# Mutating a minibinder against a TerB family protein

Target, a TerB family tellurite resistance protein from Cryomorphaceae: MEATLSKDTVALIDKLKSLVEKKGIVKDDVVKLLTELRPHFIEQKEPLITRVTRLTAEYIDDKGTFDINLLAEEDEEGNIDQDIDMNSEDSFNDVKENFLYLLDLFAHPENSVNKEELQRIKAIYLDRDMF

Starting minibinder, 91 residues: MSLKELKEEFKKIKEKAIELGLEEIESDDKDAWLKFPKSGIMILIDLPIIIFNDKPGKPPIILYFLPGSNSILTIEDKTYEEQLEIIKKLQ

The site is mostly helical. Target I42, P47 and L48 offer nonpolar surface around a loop that carries K45, while R38, R51, R54 and K122 supply positive charge. The starting binder covers the nonpolar part with residues including I25, W33, M42 and L44, and meets the charges with E26, D28, D31 and D46.

All structures and binding outcomes here are predicted, and none is measured. Each design is built from and compared with the current lead, initially the starting sequence.

## Design 1: D28Q, K30R, D31F

Mutating D to Q at position 28, K to R at position 30 and D to F at position 31 lowers predicted affinity. The variant cannot be placed reliably on the target. In the current lead, binder D28 forms salt bridges with target R51 and R54, and binder D31 with R38 and R54. Losing both acids is a plausible cause, though the mutations are not tested separately.

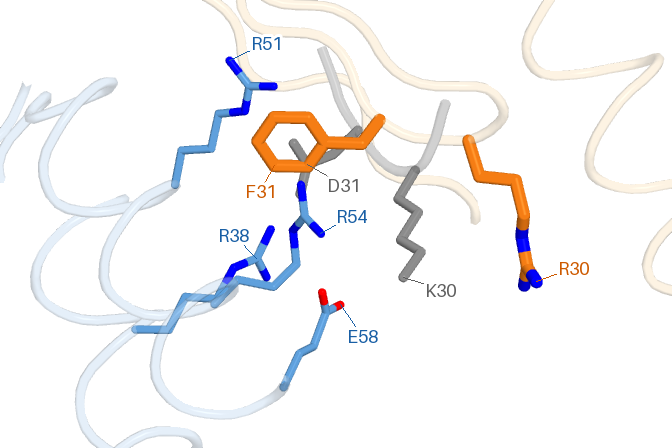
K30R and D31F laid onto the earlier pose near target R38, R51, R54 and E58, with old side chains gray, new ones orange and target residues blue. Dashes in these pictures mark polar contacts in a single prediction; some don't hold up in repeat predictions, and the text doesn't count them.

## Design 2: E23V, L44F, F65Y

With E to V at position 23, L to F at position 44 and F to Y at position 65, predicted affinity is much higher. Binder F65 has no stable contact, whereas Y65, with its added hydroxyl, hydrogen-bonds to the backbone of target I42 and rests against K45. The larger F44 keeps leucine's contact with target I42, and position 23 stays off the interface.

The pose also shifts: binder I72 gains target E43, M42 leaves target K45 and P47, and N53 loses its hydrogen bond to target I42. A better fit around I42 may explain the gain. This becomes the current lead.

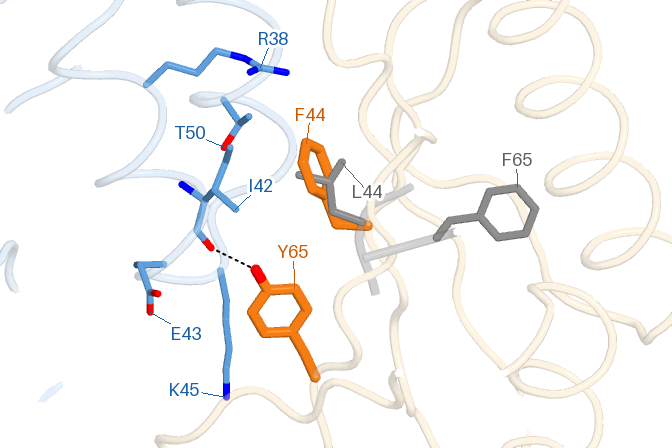
L44F and F65Y beside target R38, I42, E43, K45 and T50.

## Design 3: E26Q

Predicted affinity is much lower for E to Q at position 26, and no dependable pose emerges. Binder E26, on the first strand, lies against target P47, L48 and R51 and forms salt bridges with R51 and K122. Glutamine has nearly the same shape but is neutral, which suggests that the charge matters.

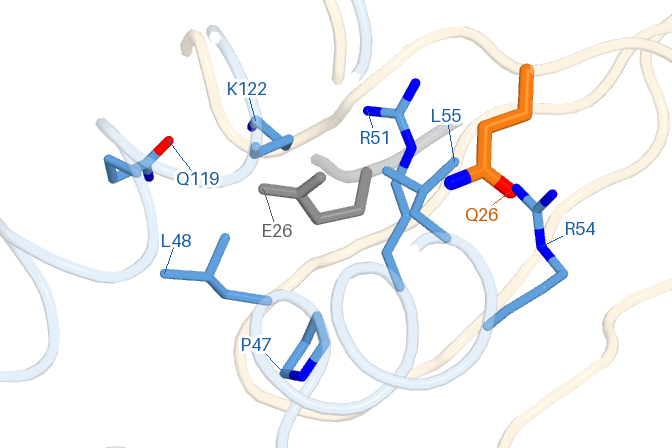
E26Q laid onto the earlier pose near target P47, L48, R51 and K122.

## Design 4: E26D

E to D at position 26 gives much lower predicted affinity, again with an uncertain pose. Aspartate keeps the charge but is one methylene shorter. The binder apparently also needs glutamate's reach to pair with target R51 and K122.

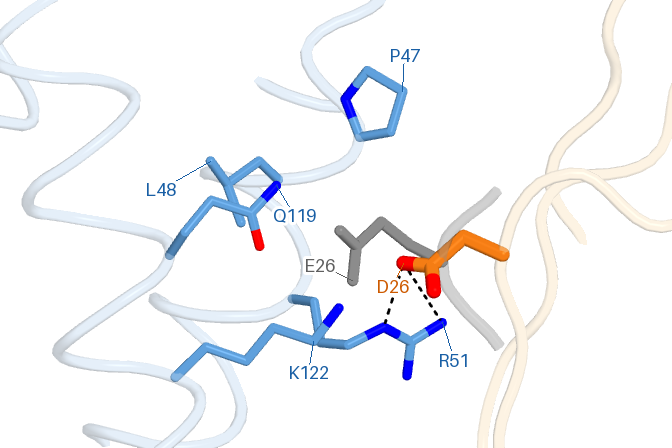
E26D with target P47, L48, R51, Q119 and K122.

## Design 5: E26I, W33Y, F52Q

Combining E to I at position 26, W to Y at position 33 and F to Q at position 52 makes predicted affinity much lower. Binder I26 still touches target P47 and R51 but cannot form salt bridges. Binder W33, on the second strand, spans target I42, K45, P47 and T50, while the smaller tyrosine keeps only P47. Binder position 52 loses target T35, and binder I25 loses P47. Both lost charge and thinner packing probably contribute.

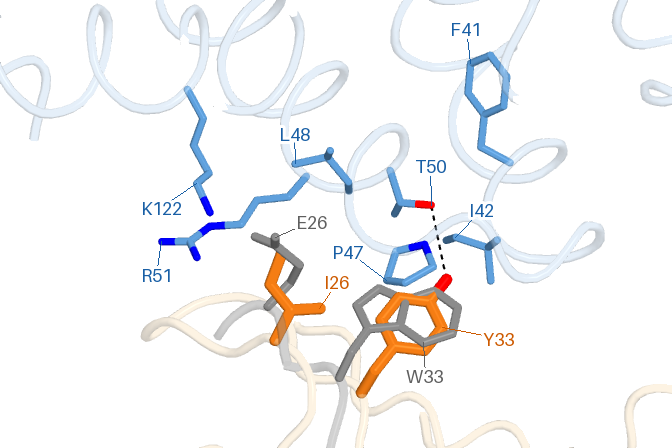
W33Y and E26I near target I42, P47, T50, R51 and K122.

## Design 6: Y80W

Predicted affinity is higher with Y to W at position 80. Neither residue, on the binder's third helix, makes a lasting target contact, so the interface does not explain the gain. W80 joins the current lead.

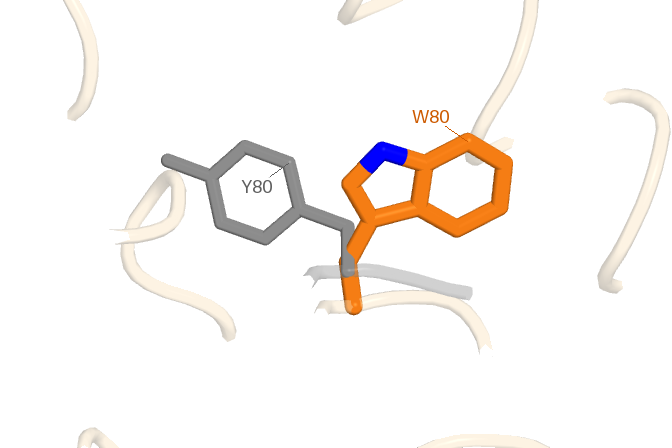
Y80W, with no target residue near enough to draw.

## Design 7: E26G, F44W, D46P

For E to G at position 26, F to W at position 44 and D to P at position 46, predicted affinity is much lower. No trustworthy pose is found. The binder loses the acids that pair with target R51, K122 and R38, and has a bulkier ring where F44 meets target I42. Glycine and proline may also destabilize their strands.

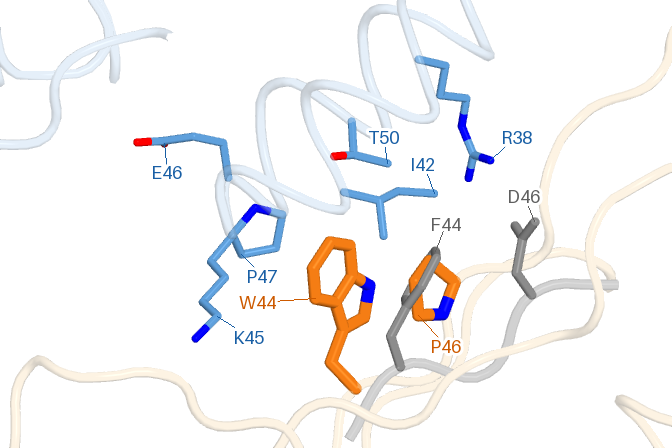
F44W and D46P near target R38, I42 and K45.

## Design 8: F44L, I49K, Y65F

This design takes F to L at position 44, I to K at position 49 and Y to F at position 65, and predicted affinity is lower. Binder L44 still meets target I42, while position 49 loses only a glancing contact with it. Binder F65 lies against target I42 and K45 but lacks the hydrogen bond, and W33 loses target K45. Since new contacts from binder F52 and S69 do not compensate, the result supports keeping F44 and Y65, without isolating either.

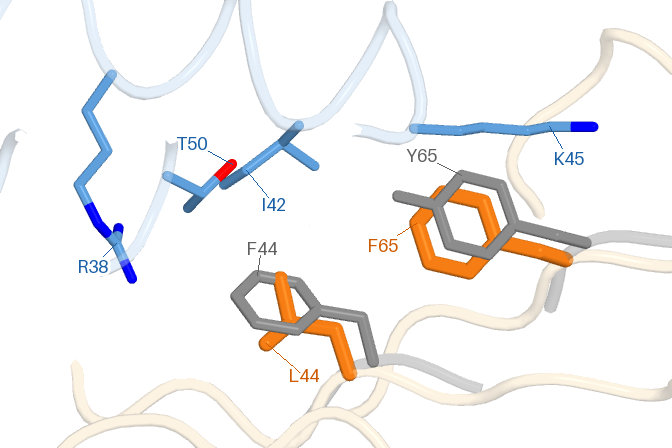
Y65F and F44L with target R38, I42, K45 and T50.

## Design 9: I25V, K30R, D46Q

Predicted affinity is much lower after I to V at position 25, K to R at position 30 and D to Q at position 46. Binder V25 keeps target P47, and R30 keeps lysine's contacts while adding target F131. On the third strand, the salt bridge from binder D46 to target R38 becomes a hydrogen bond from neutral glutamine. That is the likeliest cause, though it is not tested alone.

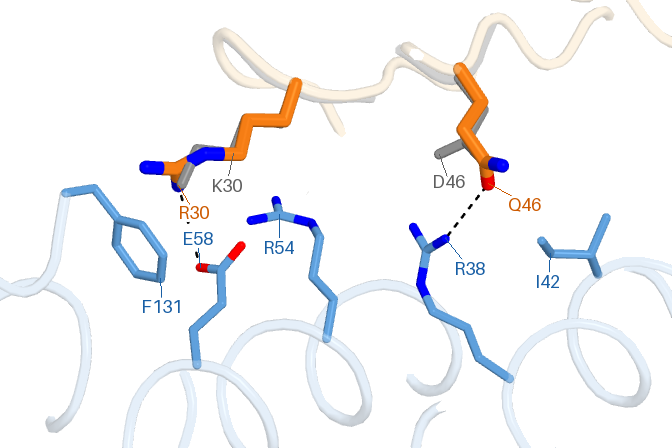
K30R and D46Q with target R38, I42, R54, E58 and F131.

## Design 10: E9L, D31E, S69E

Together, E to L at position 9, D to E at position 31 and S to E at position 69 give higher predicted affinity. Binder E31 retains the salt bridges to target R38 and R54, and its longer chain now lies against R51 and R54. Loop residue E69 adds a backbone hydrogen bond with target K45, where serine has no stable contact. Position 9 stays off the interface, and binder I25 slips away from target P47. Either 31 or 69 could account for the gain, and all three mutations enter the current lead.

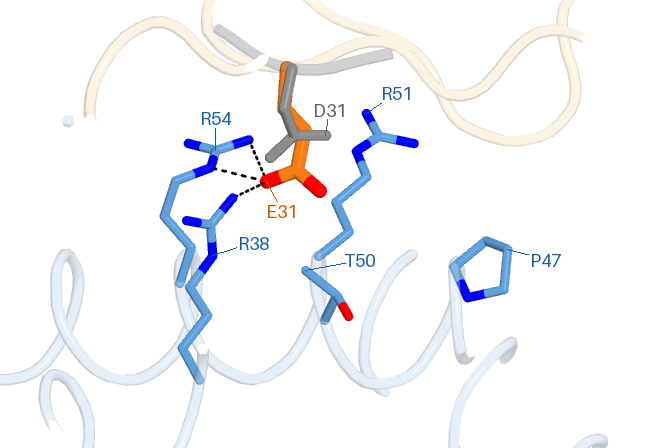
D31E among target R38, P47, T50, R51 and R54.

## Design 11: Y65R

Y to R at position 65 leaves predicted affinity much lower. Tyrosine's hydrogen bond to target I42 and its packing against K45 disappear, arginine finds no lasting partner, and the binder sits differently. A flexible cation seems a poor substitute for a ring beside a target lysine.

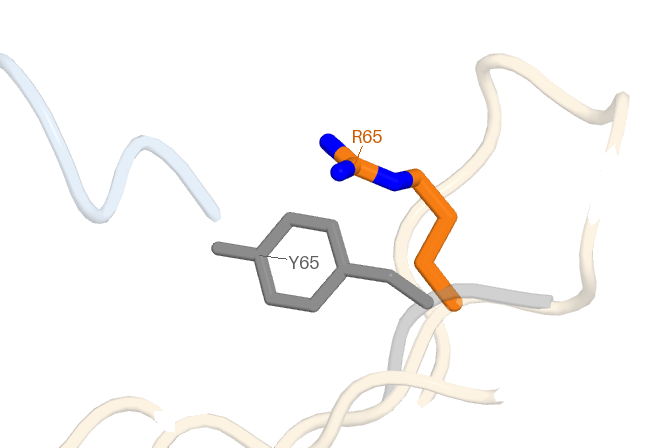
Y65R, with the old binder laid onto the new pose and no target residue near enough to draw.

## Design 12: M42Y, F44P, E69S

With M to Y at position 42, F to P at position 44 and E to S at position 69, predicted affinity is much lower. The pose is too uncertain to interpret. In the current lead, binder M42 and E69 contact target K45, and F44 covers target I42. Proline removes that ring and may distort the third strand, though the other mutations could contribute.

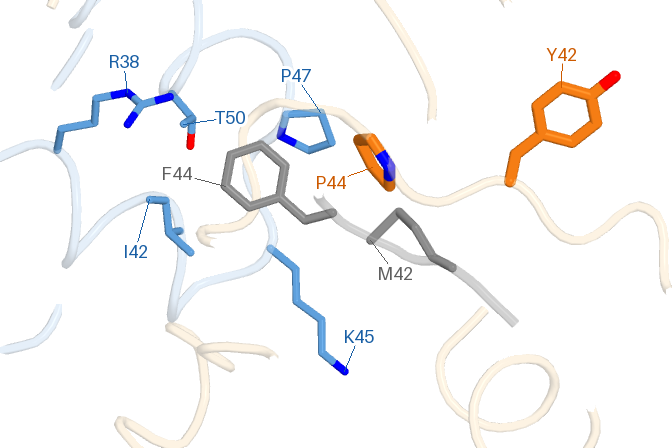
F44P and M42Y laid onto the earlier pose near target I42, K45 and P47.

## Design 13: K30W

Predicted affinity is essentially unchanged by K to W at position 30. Binder K30, in a loop, pairs with target E58 but also presses against positively charged R54. Tryptophan keeps the R54 packing and drops both attraction and repulsion, which may roughly cancel. The current lead keeps K30.

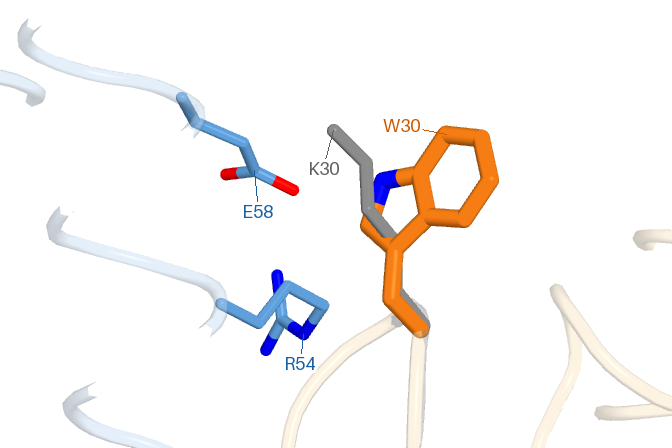
K30W beside target R54 and E58.

## Design 14: D46W, Y65V, N70I

Mutating D to W at position 46, Y to V at position 65 and N to I at position 70 yields much lower predicted affinity. Binder W46 only grazes target R38, with no salt bridge. Binder V65 still touches target K45 but loses the hydrogen bond to I42, and position 70 loses a faint K45 contact. These losses appear to outweigh new backbone hydrogen bonds from binder L66 and G68 to target K45.

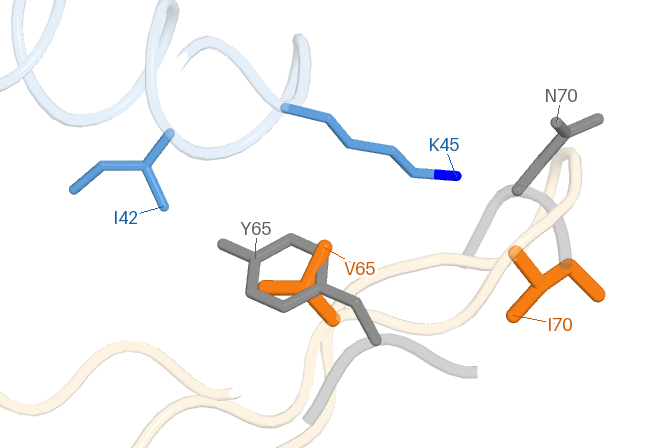
Y65V and N70I beside target I42 and K45.

## Design 15: I25A, E31N, N70Y

Predicted affinity is much lower with I to A at position 25, E to N at position 31 and N to Y at position 70. No reliable complex is modelled. Binder I25 and N70 only brush the target in the current lead, so suspicion falls on N31, which is shorter than glutamate and cannot form salt bridges with target R38 and R54.

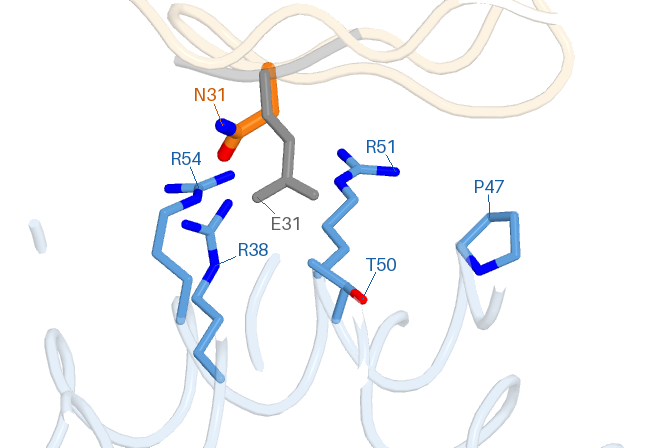
E31N laid onto the earlier pose near target R38, R51 and R54.

## Design 16: D28R, L63Y, Y65V

D to R at position 28, L to Y at position 63 and Y to V at position 65 make predicted affinity much lower. The binder's placement is unresolved. Its R28 would put a positive charge where aspartate pairs with target R51 and R54, and V65 lacks tyrosine's hydroxyl. Both could hurt, while the effect of enlarging L63, which only skims target I42, is unclear.

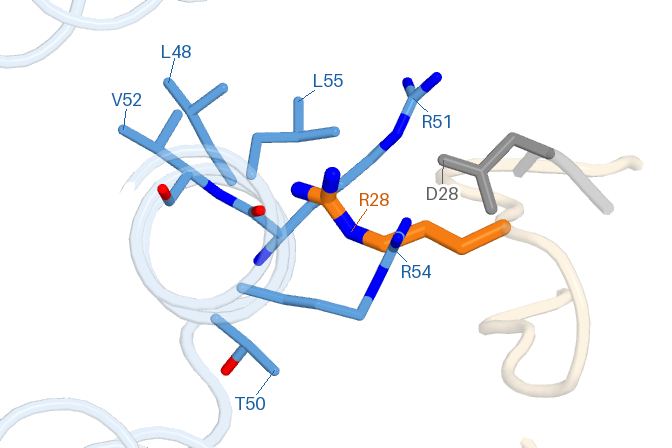
D28R laid onto the earlier pose near target R51, R54 and L55.

## Design 17: S27D, E31W, M42Y

After S to D at position 27, E to W at position 31 and M to Y at position 42, predicted affinity is much lower, with no convincing pose. In the current lead, binder S27 has a backbone hydrogen bond with target R51, and M42 rests on target K45. Replacing E31 with a bulky neutral ring removes its salt bridges to target R38 and R54, a likely but unisolated cause.

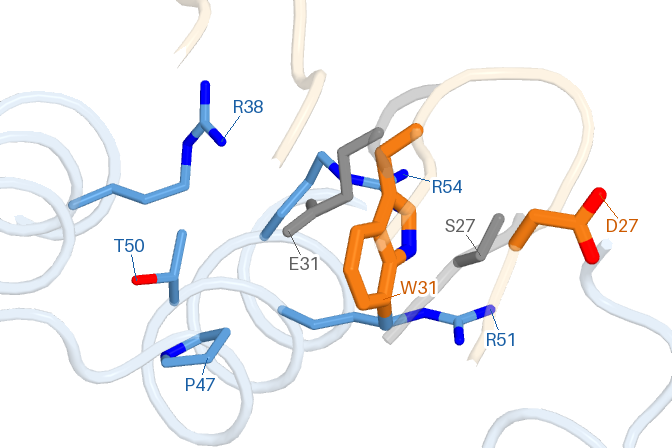
E31W and S27D near target R38, R51 and R54.

## The final design and what the target wants

Design 10 is the best overall, with much higher predicted affinity than the start. It carries the new residues L9, V23, E31, F44, Y65, E69 and W80.

Final sequence: MSLKELKELFKKIKEKAIELGLVEIESDDKEAWLKFPKSGIMIFIDLPIIIFNDKPGKPPIILYYLPGENSILTIEDKTWEEQLEIIKKLQ

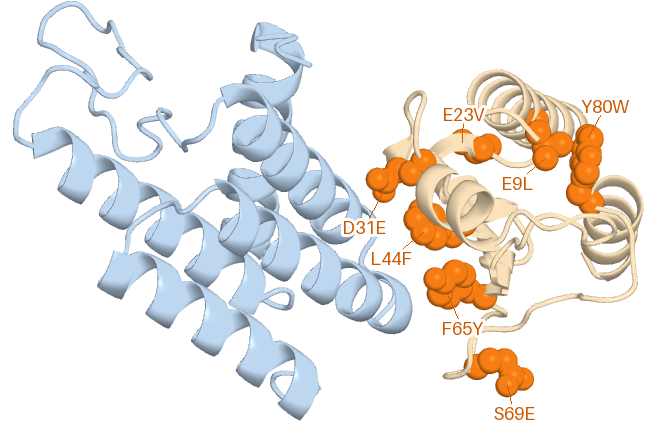
The final complex, with the target pale blue, the binder pale orange and side chains that differ from the start as orange spheres.

The predictions favor acids at binder positions 26, 28, 31 and 46, facing target R38, R51, R54 and K122. The evidence is clearest at 26, where glutamate's charge and length both seem necessary. Support for D28, E31 and D46 comes from combined mutations.

They also favor aromatic cover around target I42 and P47: a broad tryptophan at 33, phenylalanine at 44, and tyrosine at 65 to hydrogen-bond with the I42 backbone. Binder S27 and E69 add backbone hydrogen bonds, and M42 and I72 add packing. Position 30 tolerates tryptophan, and W80 is favored for reasons the contacts do not show.

The predictions argue against neutralizing or reversing the interface acids, shortening E26, or putting arginine at 65. Designs that shrink the interface rings or put glycine or proline in the strands also fare poorly, though always alongside other mutations.